# A nanobody against the PTS transporter subunit EIIB

The target was the PTS transporter subunit EIIB from Paenibacillus, possibly a single domain of it.

Target sequence: MNYDQLAKEILSRVGGIENVTSVVHCVTRLRFQLKDEGLAKTEELKNLSGVITVMQSGGQYQVVVGNEVPDVHKAITKIRKWSSDDEETLIPMTKKHPKETSSIVLLI

Starting nanobody, numbered sequentially along the chain: EVQLVESGGGLVQAGGSLRLFCAASGFTVSSYLMAWLRQAPGKRREWVALIGKGGDTIYADSVKDRFTISRDNAKNTVSLQMNSLKPEDTAIYFCARYSGLSYDLWGQGTQVTVSS

Co-folded model of the target and the binder:
């Protein structure tokens, strides 16, 4: 499974990109802030190849993917960027998403 | 050449303890994420515990505070100390290596049976 495919599978199961307020990562985990955690398909996520487990803690929806998490996070960010650019713009304008930091590392 | 071999399973009374061992050959355990998973009869395999390259650990809620995953780099082993065992802990326990986005190496499994 490649990072782009896994990112799509995760996003669809957290309620789609419109349900994601923010996503950051630590050493092994994606940390989502979701508008409605009730839209997440937690048991399907736990059964995805490339997902070790899902944990909900501290108001975060956490998807444990392992040490490849920086690449999966980058793939998720790319999907959100292209969705935004698909609205009206023919040229992607966003260099980085200023509200989402890519480098917050929290130990498990 | 590259393999994982589990041991230490058996029959134990509820409230008892067991220690499982996972011996690795052909690679260094500290260079990978290592995990324990288990499969109860008629159920799908579920993740139990993970130990990271740096030694940090995470546990499934159902075993937190009862199970401890650890690593012995000198012996190239991973172990699972299981305390306060319950009948619902009855399963085949597998040691696995996680690399990339998948478990790419599995042991044969060791049976743990907890009687009431």
């Amino acid at each position: 499974m490649n990072y782009d495919q896994l990112a799509k599978e995760i996003l669809s199961r957290v309620g789609g990109i419109e349900n994601v307020t923010s996503v950051v990562h630590c050493v092994t985990r994606l940390r989502f802030q979701l508008k409605d955690e009730g839209l997440a398909k937690t048991e399907e996520l736990k059964n995805l190849s490339g997902v070790i487990t899902v944990m909900q803690s501290g108001g975060q929806y956490q998807v444990v993917v392992g040490n490849e998490v920086p690449d999966v996070h980058k793939a998720i960010t790319k999907i959100r960027k292209w969705s935004s650019d698909d609205e009206e713009t023919l040229i992607p304008m966003t260099k980085k998403h200023p509200k989402e930091t890519s480098s917050i590392v929290l130990l498990i | 050449e590259v393999q994982l071999v589990e041991s230490g399973g058996g029959l134990v009374q509820a409230g008892g303890s067991l220690r499982l061992f996972c011996a690795a050959s052909g690679f260094t355990v500290s260079s990978y994420l290592m995990a324990w998973l288990r499969q109860a009869p008629g159920k799908r395999r579920e993740w139990v515990a993970l130990i990271g390259k740096g030694g940090d650990t995470i546990y499934a809620d159902s075993v937190k505070d009862r199970f401890t995953i650890s690593r012995d780099n000198a012996k190239n082993t991973v172990s699972l100390q299981m305390n306060s065992l319950k009948p619902e802990d009855t399963a085949i326990y597998f040691c696995a290596r996680y690399s990339g986005l998948s478990y790419d190496l599995w042991g044969q499994g060791t049976q743990v049976t907890v009687s009431s």

Nothing was tested at the bench, and all structures and effects on binding are computational predictions.

## CDR2 and its neighbors

Mutant 1 introduced p.Asp56Glu/p.Ile58Leu into the nanobody's CDR2. Asp56 had only grazed target Leu107 and Ile108, while Ile58 lay against target Val64 and Ile108. Predicted affinity increased, and this mutant became the template, the design on which further changes were made. Glu56 formed a hydrogen bond with target Thr28 and a salt bridge with Arg29, and Leu58 packed against target Arg29 and Val64. Glutamate's extra methylene probably helped the carboxylate reach its partners, although the pair did not reveal each change's share.

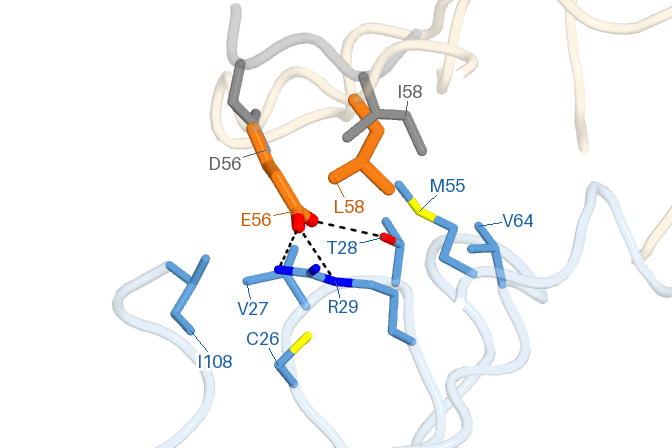
The p.Asp56Glu/p.Ile58Leu changes near target Thr28, Arg29 and Val64, with old side chains gray, new ones orange and target residues blue. Here and below, any dashes link polar atoms that lie close in one sampled model; the text follows the consensus of the predictions, so the two can differ.

Mutant 2, p.Leu58Tyr/p.Ser99Asp, replaced the leucine on target Arg29 and Val64 and a CDR3 serine that brushed target Glu68. The pair was predicted to impair binding severely, and no reliable complex emerged. Tyrosine may have been too bulky, or aspartate may have been repelled by the target's glutamate.

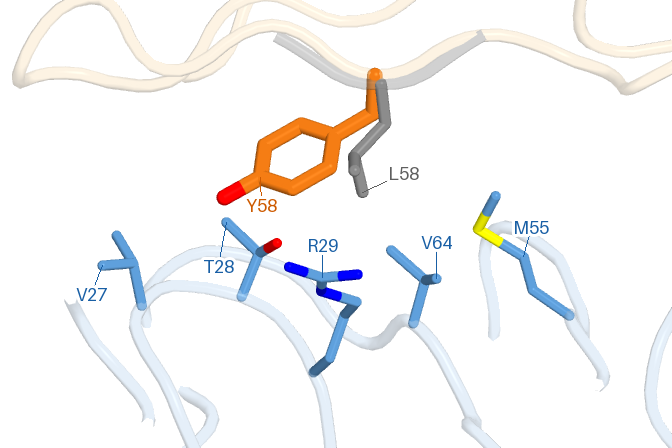
The p.Leu58Tyr change, overlaid on the template's pose, near target Arg29, Met55 and Val64.

In mutant 3, p.Leu33Tyr/p.Glu56Val, the residues replaced were a CDR1 leucine resting on target Ile52 and Gly66 and the glutamate bonded to target Thr28 and Arg29. Predicted affinity fell sharply, and the nanobody could not be placed with confidence. Valine cannot make glutamate's polar bonds, but crowding by the tyrosine ring was also a possible cause.

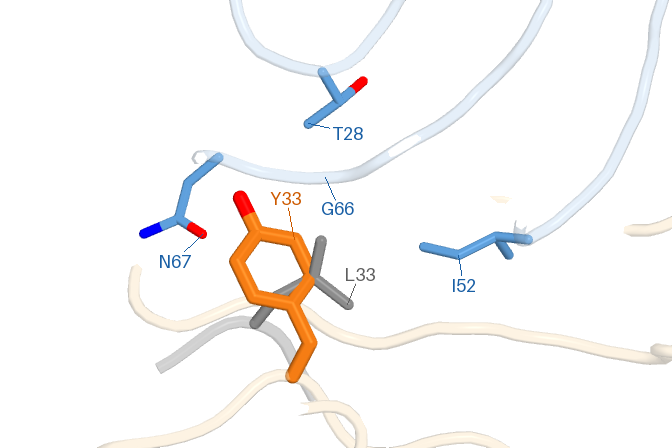
The p.Leu33Tyr change with target Thr28, Ile52, Gly66 and Asn67.

Mutant 4 carried p.Lys53Val alone. The lysine lay against target Asn67 and shared a backbone hydrogen bond with it. Predicted affinity was essentially unchanged, and the template was kept. Valine preserved both interactions, suggesting that neither needed a positive charge.

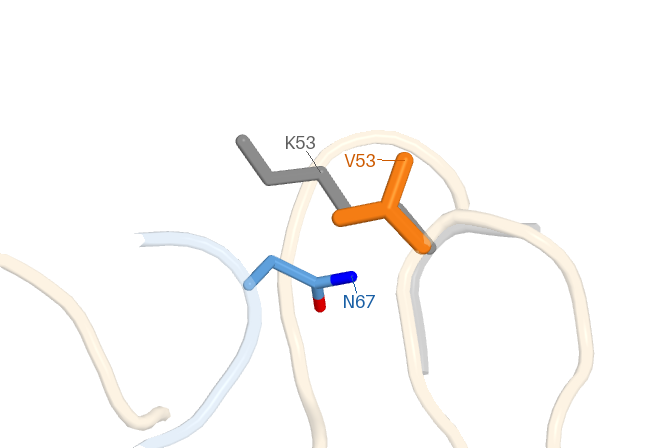
The p.Lys53Val change beside target Asn67.

Nanobody Leu50, which packed against target Ile52, was the site of mutant 5, p.Leu50Arg. This change was predicted to destabilize the complex greatly, leaving no dependable binding mode. A long, charged side chain was probably a poor partner for isoleucine, whose hydrocarbon surface cannot compensate a buried charge.

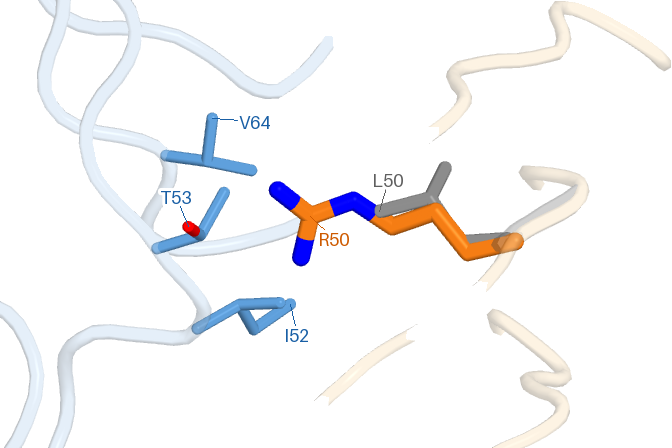
The p.Leu50Arg change, overlaid on the template's pose, near target Ile52, Thr53 and Val64.

Mutant 6, p.Leu58Ile, restored the starting residue where leucine met target Arg29 and Val64. Predicted affinity decreased. Isoleucine retained those neighbors and added target Met55, but the backbone hydrogen bond between nanobody Lys53 and target Asn67 disappeared. Branching closer to the backbone may have shifted the loop. This single change showed that leucine itself was preferred alongside Glu56, so the template kept it.

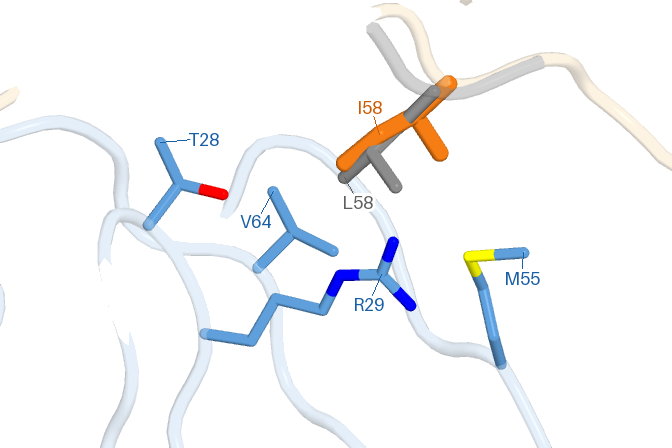
The p.Leu58Ile change among target Thr28, Arg29, Met55 and Val64.

## CDR3 and the rim of the interface

Mutant 7, p.Leu101Phe, altered a CDR3 leucine that packed against target Met1, Tyr3, Leu6 and Glu68 and bonded main chain to main chain with target Gly50. The change was predicted to leave binding much as it was and was not adopted. Phenylalanine kept the Gly50 bond, spread across the target's N-terminal residues and gained a backbone hydrogen bond to target Ser49, while nanobody Gly100 lost its bond to target Glu68. Gains and losses apparently balanced.

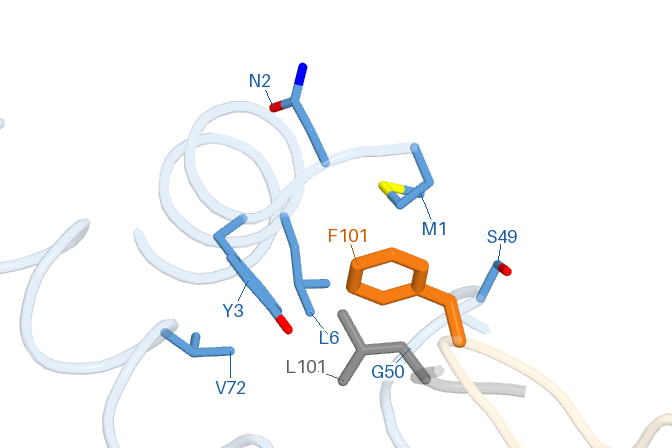
The p.Leu101Phe change near target Met1, Tyr3, Leu6, Ser49 and Gly50.

Mutant 8, p.Leu50Ile/p.Leu101Lys, changed that leucine together with the one on target Ile52. A large decrease in predicted affinity followed. Ile50 scarcely reached target Ile52, and the framework residue Trp47 lost its contact there too. Lys101 made backbone bonds to target Ser49 and Gly50 but none of leucine's packing. Hydrophobic contact had thus thinned at both sites, and either could have been responsible.

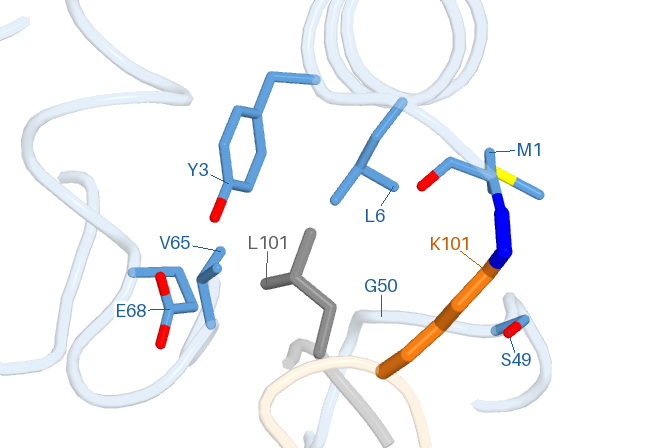
The p.Leu101Lys change near target Tyr3, Leu6, Gly50 and Glu68.

Mutant 9, p.Tyr59Phe, removed the hydroxyl from a CDR2 residue in only marginal contact with target Met55. Predicted affinity held steady, so the template stood. Phenylalanine remained just as peripheral, and the hydroxyl probably contributed little.

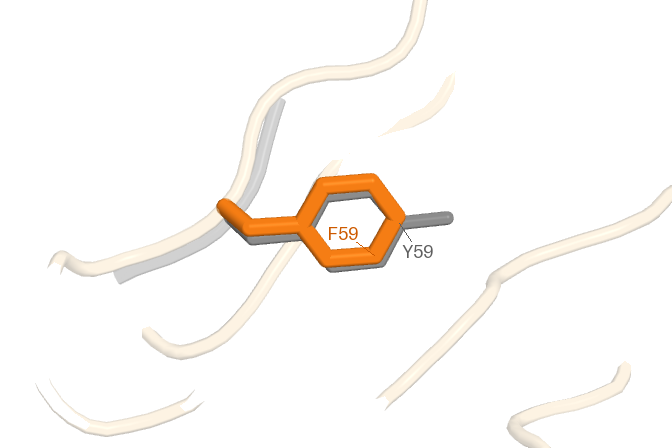
The p.Tyr59Phe change, with no target residue near enough to be drawn.

Tyr103 of CDR3, replaced in mutant 10 by p.Tyr103Pro, made only glancing contact with target Ile52. The change was predicted to impair binding drastically, with no trustworthy pose. So light a contact did not explain the loss. Proline restricts the backbone and lacks an amide hydrogen, so it may have distorted CDR3, or the aromatic ring may have been supporting the loop.

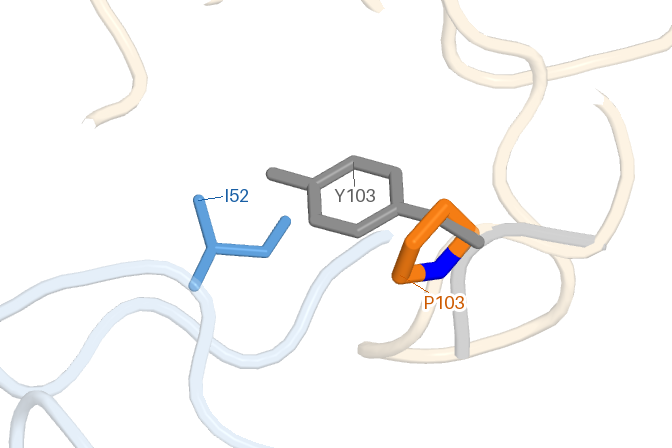
The p.Tyr103Pro change, overlaid on the template's pose, near target Ile52.

## CDR2 between target Arg29 and Asn67

Mutant 11, p.Lys53Thr/p.Glu56Ser, put small hydroxyl-bearing residues in place of the lysine on target Asn67 and the glutamate bonded to target Thr28 and Arg29. The complex was predicted to be strongly destabilized, and its geometry was uncertain. Since position 53 had tolerated valine, which resembles threonine in shape, suspicion fell on the short, uncharged serine, though it was not tested alone.

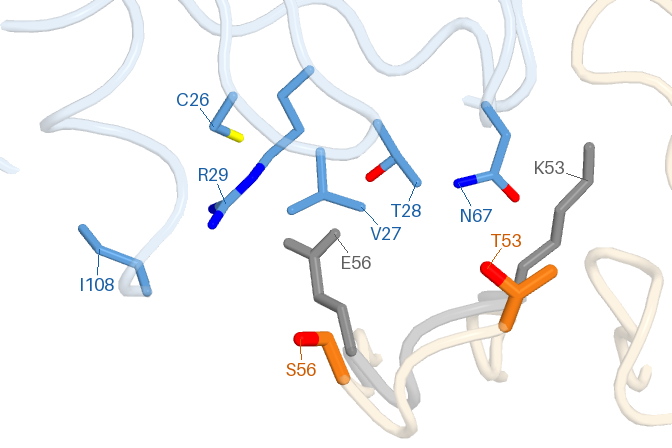
The p.Lys53Thr/p.Glu56Ser changes, overlaid on the template's pose, near target Thr28, Arg29 and Asn67.

Mutant 12, p.Leu58Ala/p.Ser99Arg, shortened the side chain on target Arg29 and Val64 and lengthened the one at the edge of target Glu68. Together these were predicted to impair binding. Ala58 made only faint contact with target Arg29 and Met55, and Arg99 formed no salt bridge with target Glu68. Packing lost at position 58 was a plausible cause, with little gained at 99 to offset it.

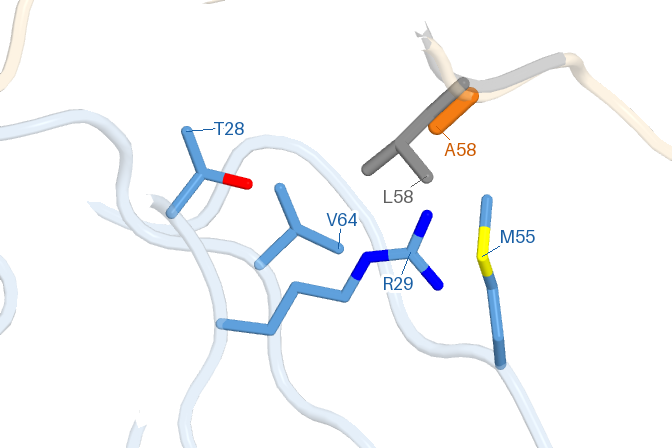
The p.Leu58Ala change with target Thr28, Arg29, Met55 and Val64.

In mutant 13, p.Leu50Val/p.Leu58Pro, the leucine on target Ile52 and the leucine on target Arg29 and Val64 were both exchanged. Predicted affinity dropped steeply, and no credible arrangement of the chains was found. Both replacements had less reach, and proline may also have disrupted the nanobody's strand. Their effects could not be separated.

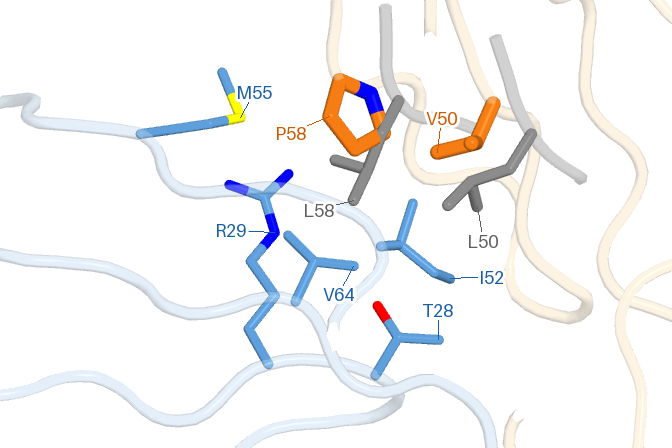
The p.Leu50Val/p.Leu58Pro changes near target Arg29, Ile52, Met55 and Val64.

Mutant 14, p.Gly52Ala, added a methyl group to a CDR2 glycine that just brushed target Asn67. The change was predicted to stabilize the complex, and the mutant became the new template. Ala52 lay lightly against target Val27, Thr28 and Asn67. Such faint contacts hardly accounted for the gain, but the methyl may have filled a small gap or made the loop less flexible.

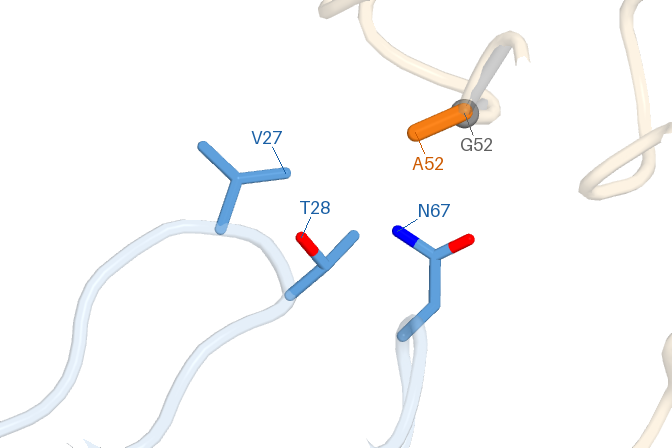
The p.Gly52Ala change among target Val27, Thr28 and Asn67.

Mutant 15, p.Ala52Arg/p.Gly100Tyr, enlarged both that alanine and a CDR3 glycine lying loosely beside target Glu68. Binding was predicted to be greatly impaired. Arg52 packed on target Val27 and hydrogen-bonded to Asn67, and Tyr100 made a backbone bond to target Glu68, but nanobody Glu56 lost its bonds to target Thr28 and Arg29. The nearby arginine may have displaced the glutamate, although tyrosine could also have contributed.

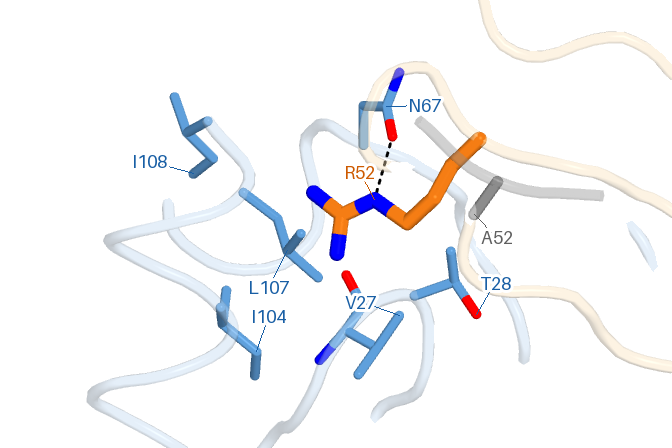
The p.Ala52Arg change near target Val27, Thr28 and Asn67.

## The loops facing target Gly50, Asn67 and Glu68

Mutant 16, p.Leu101Val, trimmed the leucine that in this template rested on target Tyr3 and Leu6. Predicted affinity barely moved, and leucine was retained. Valine packed against target Met1 and bonded through its backbone to Gly50, while nanobody Trp47 gained contact with target Met55. The Glu56 salt bridge and the bond from nanobody Tyr98 to target Gly50 were both lost, so the contacts did not readily explain the neutral result. Position 101 seemed to accept nonpolar residues of different sizes.

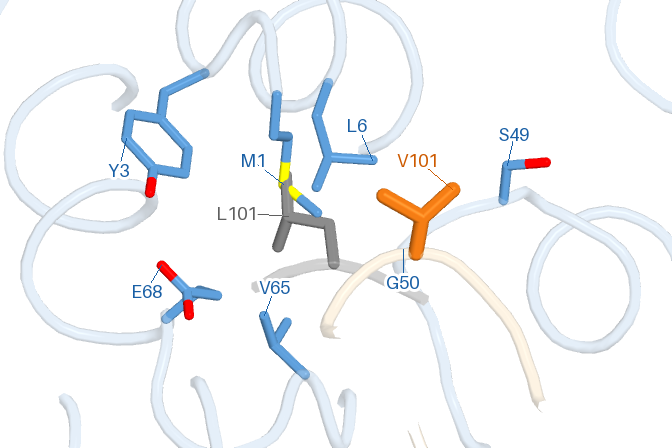
The p.Leu101Val change near target Met1, Tyr3, Leu6 and Gly50.

Mutant 17 repeated p.Lys53Val, now next to Ala52. In this template the lysine packed against target Asn67 without a backbone hydrogen bond. The change was predicted to improve binding and was carried into the template. Val53 kept the packing and restored the bond, and nanobody Leu101 gained a backbone bond to target Glu68. Valine had been neutral beside Gly52, so its benefit appeared to depend on its neighbor, perhaps because the two residues together set the loop's shape.

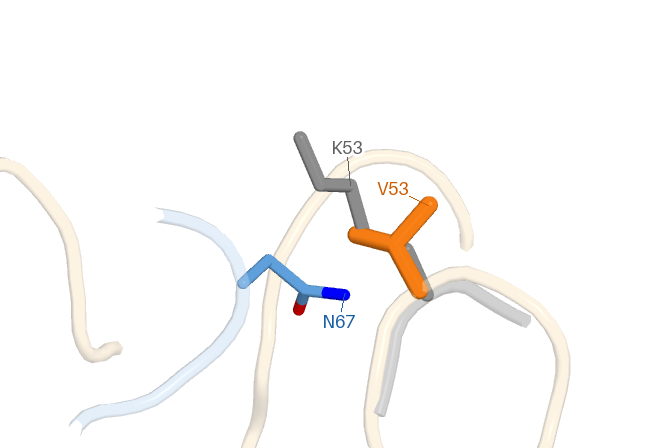
The p.Lys53Val change next to target Asn67.

Mutant 18, p.Val53Asn, placed an amide where valine packed on target Asn67 and shared a backbone bond with it. The complex was predicted to be destabilized, and valine stayed. Asn53 made a hydrogen bond to target Asn67 but lost both earlier interactions. A polar bond that competes with water was probably worth less than the close fit it replaced.

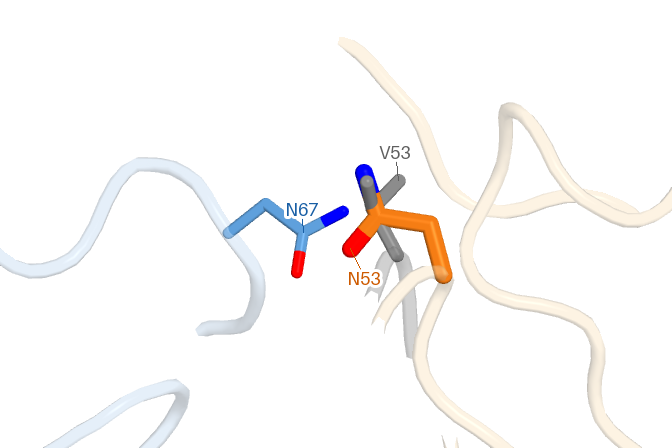
The p.Val53Asn change beside target Asn67.

Mutant 19, p.Gly100Asn, added a side chain to the glycine that shared a backbone hydrogen bond with target Glu68. No appreciable change in affinity was predicted, and the template was kept. Asparagine preserved the bond and touched target Met1, but contact with a presumably mobile chain end seemed to add little.

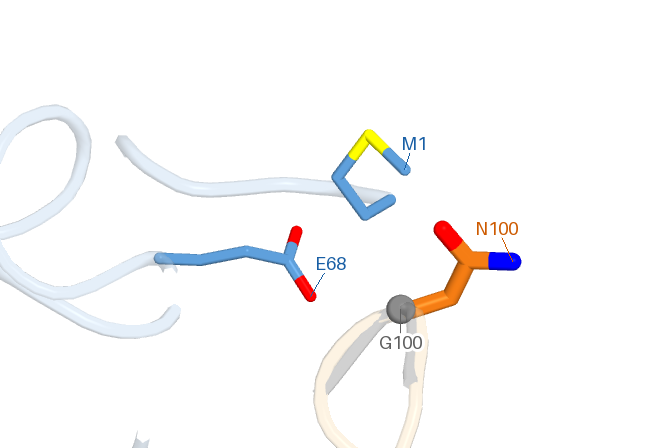
The p.Gly100Asn change with target Met1 and Glu68.

## The interface as a whole

The best design was mutant 17, which differed from the start by p.Gly52Ala/p.Lys53Val/p.Asp56Glu/p.Ile58Leu, all in CDR2. Its predicted affinity was far higher than that of the starting nanobody, and its interface was modelled with confidence.

Final sequence: EVQLVESGGGLVQAGGSLRLFCAASGFTVSSYLMAWLRQAPGKRREWVALIAVGGETLYADSVKDRFTISRDNAKNTVSLQMNSLKPEDTAIYFCARYSGLSYDLWGQGTQVTVSS

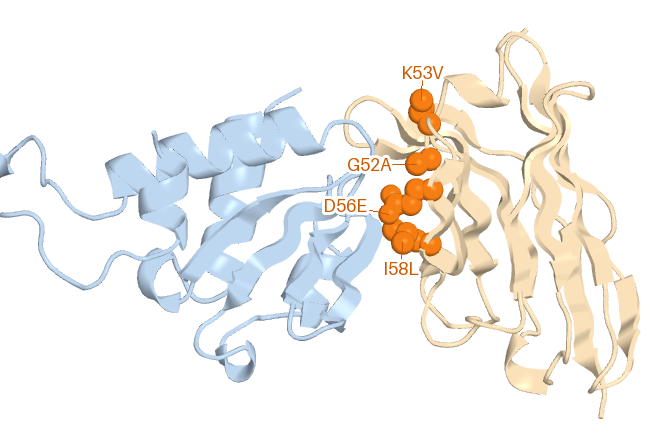
The final complex, with the target pale blue, the nanobody pale orange and the side chains that differ from the start as orange spheres.

The predictions favored a nonpolar cluster around target Ile52, supplied by nanobody Leu33, Trp47, Leu50 and Tyr98. Beside it, they favored Leu58 against target Arg29, Met55 and Val64, where even isoleucine did less well. Glutamate suited position 56, reaching target Thr28 and Arg29. Every mutant that replaced it fared much worse, though each carried a second change, and one mutant lost the salt bridge at no evident cost. Near target Asn67, the preferred combination was a small Ala52 followed by a compact, nonpolar Val53.

CDR3 relied largely on hydrogen bonds involving the backbone, made to target Gly50 and Glu68. Leucine, phenylalanine and valine served about equally at position 101, near the target's N-terminus, and positions 59 and 100 each tolerated a substitution without gain.

The predictions most clearly disfavored arginine at nanobody position 50, proline at 103 and, less strongly, asparagine at 53. Paired changes also argued for caution with bulky residues at 33, 52 and 58, shorter ones at 50 and 58, and lysine at 101. Overall, they favored small adjustments of length and branching that preserved the nonpolar packing and kept the polar groups within reach of their partners.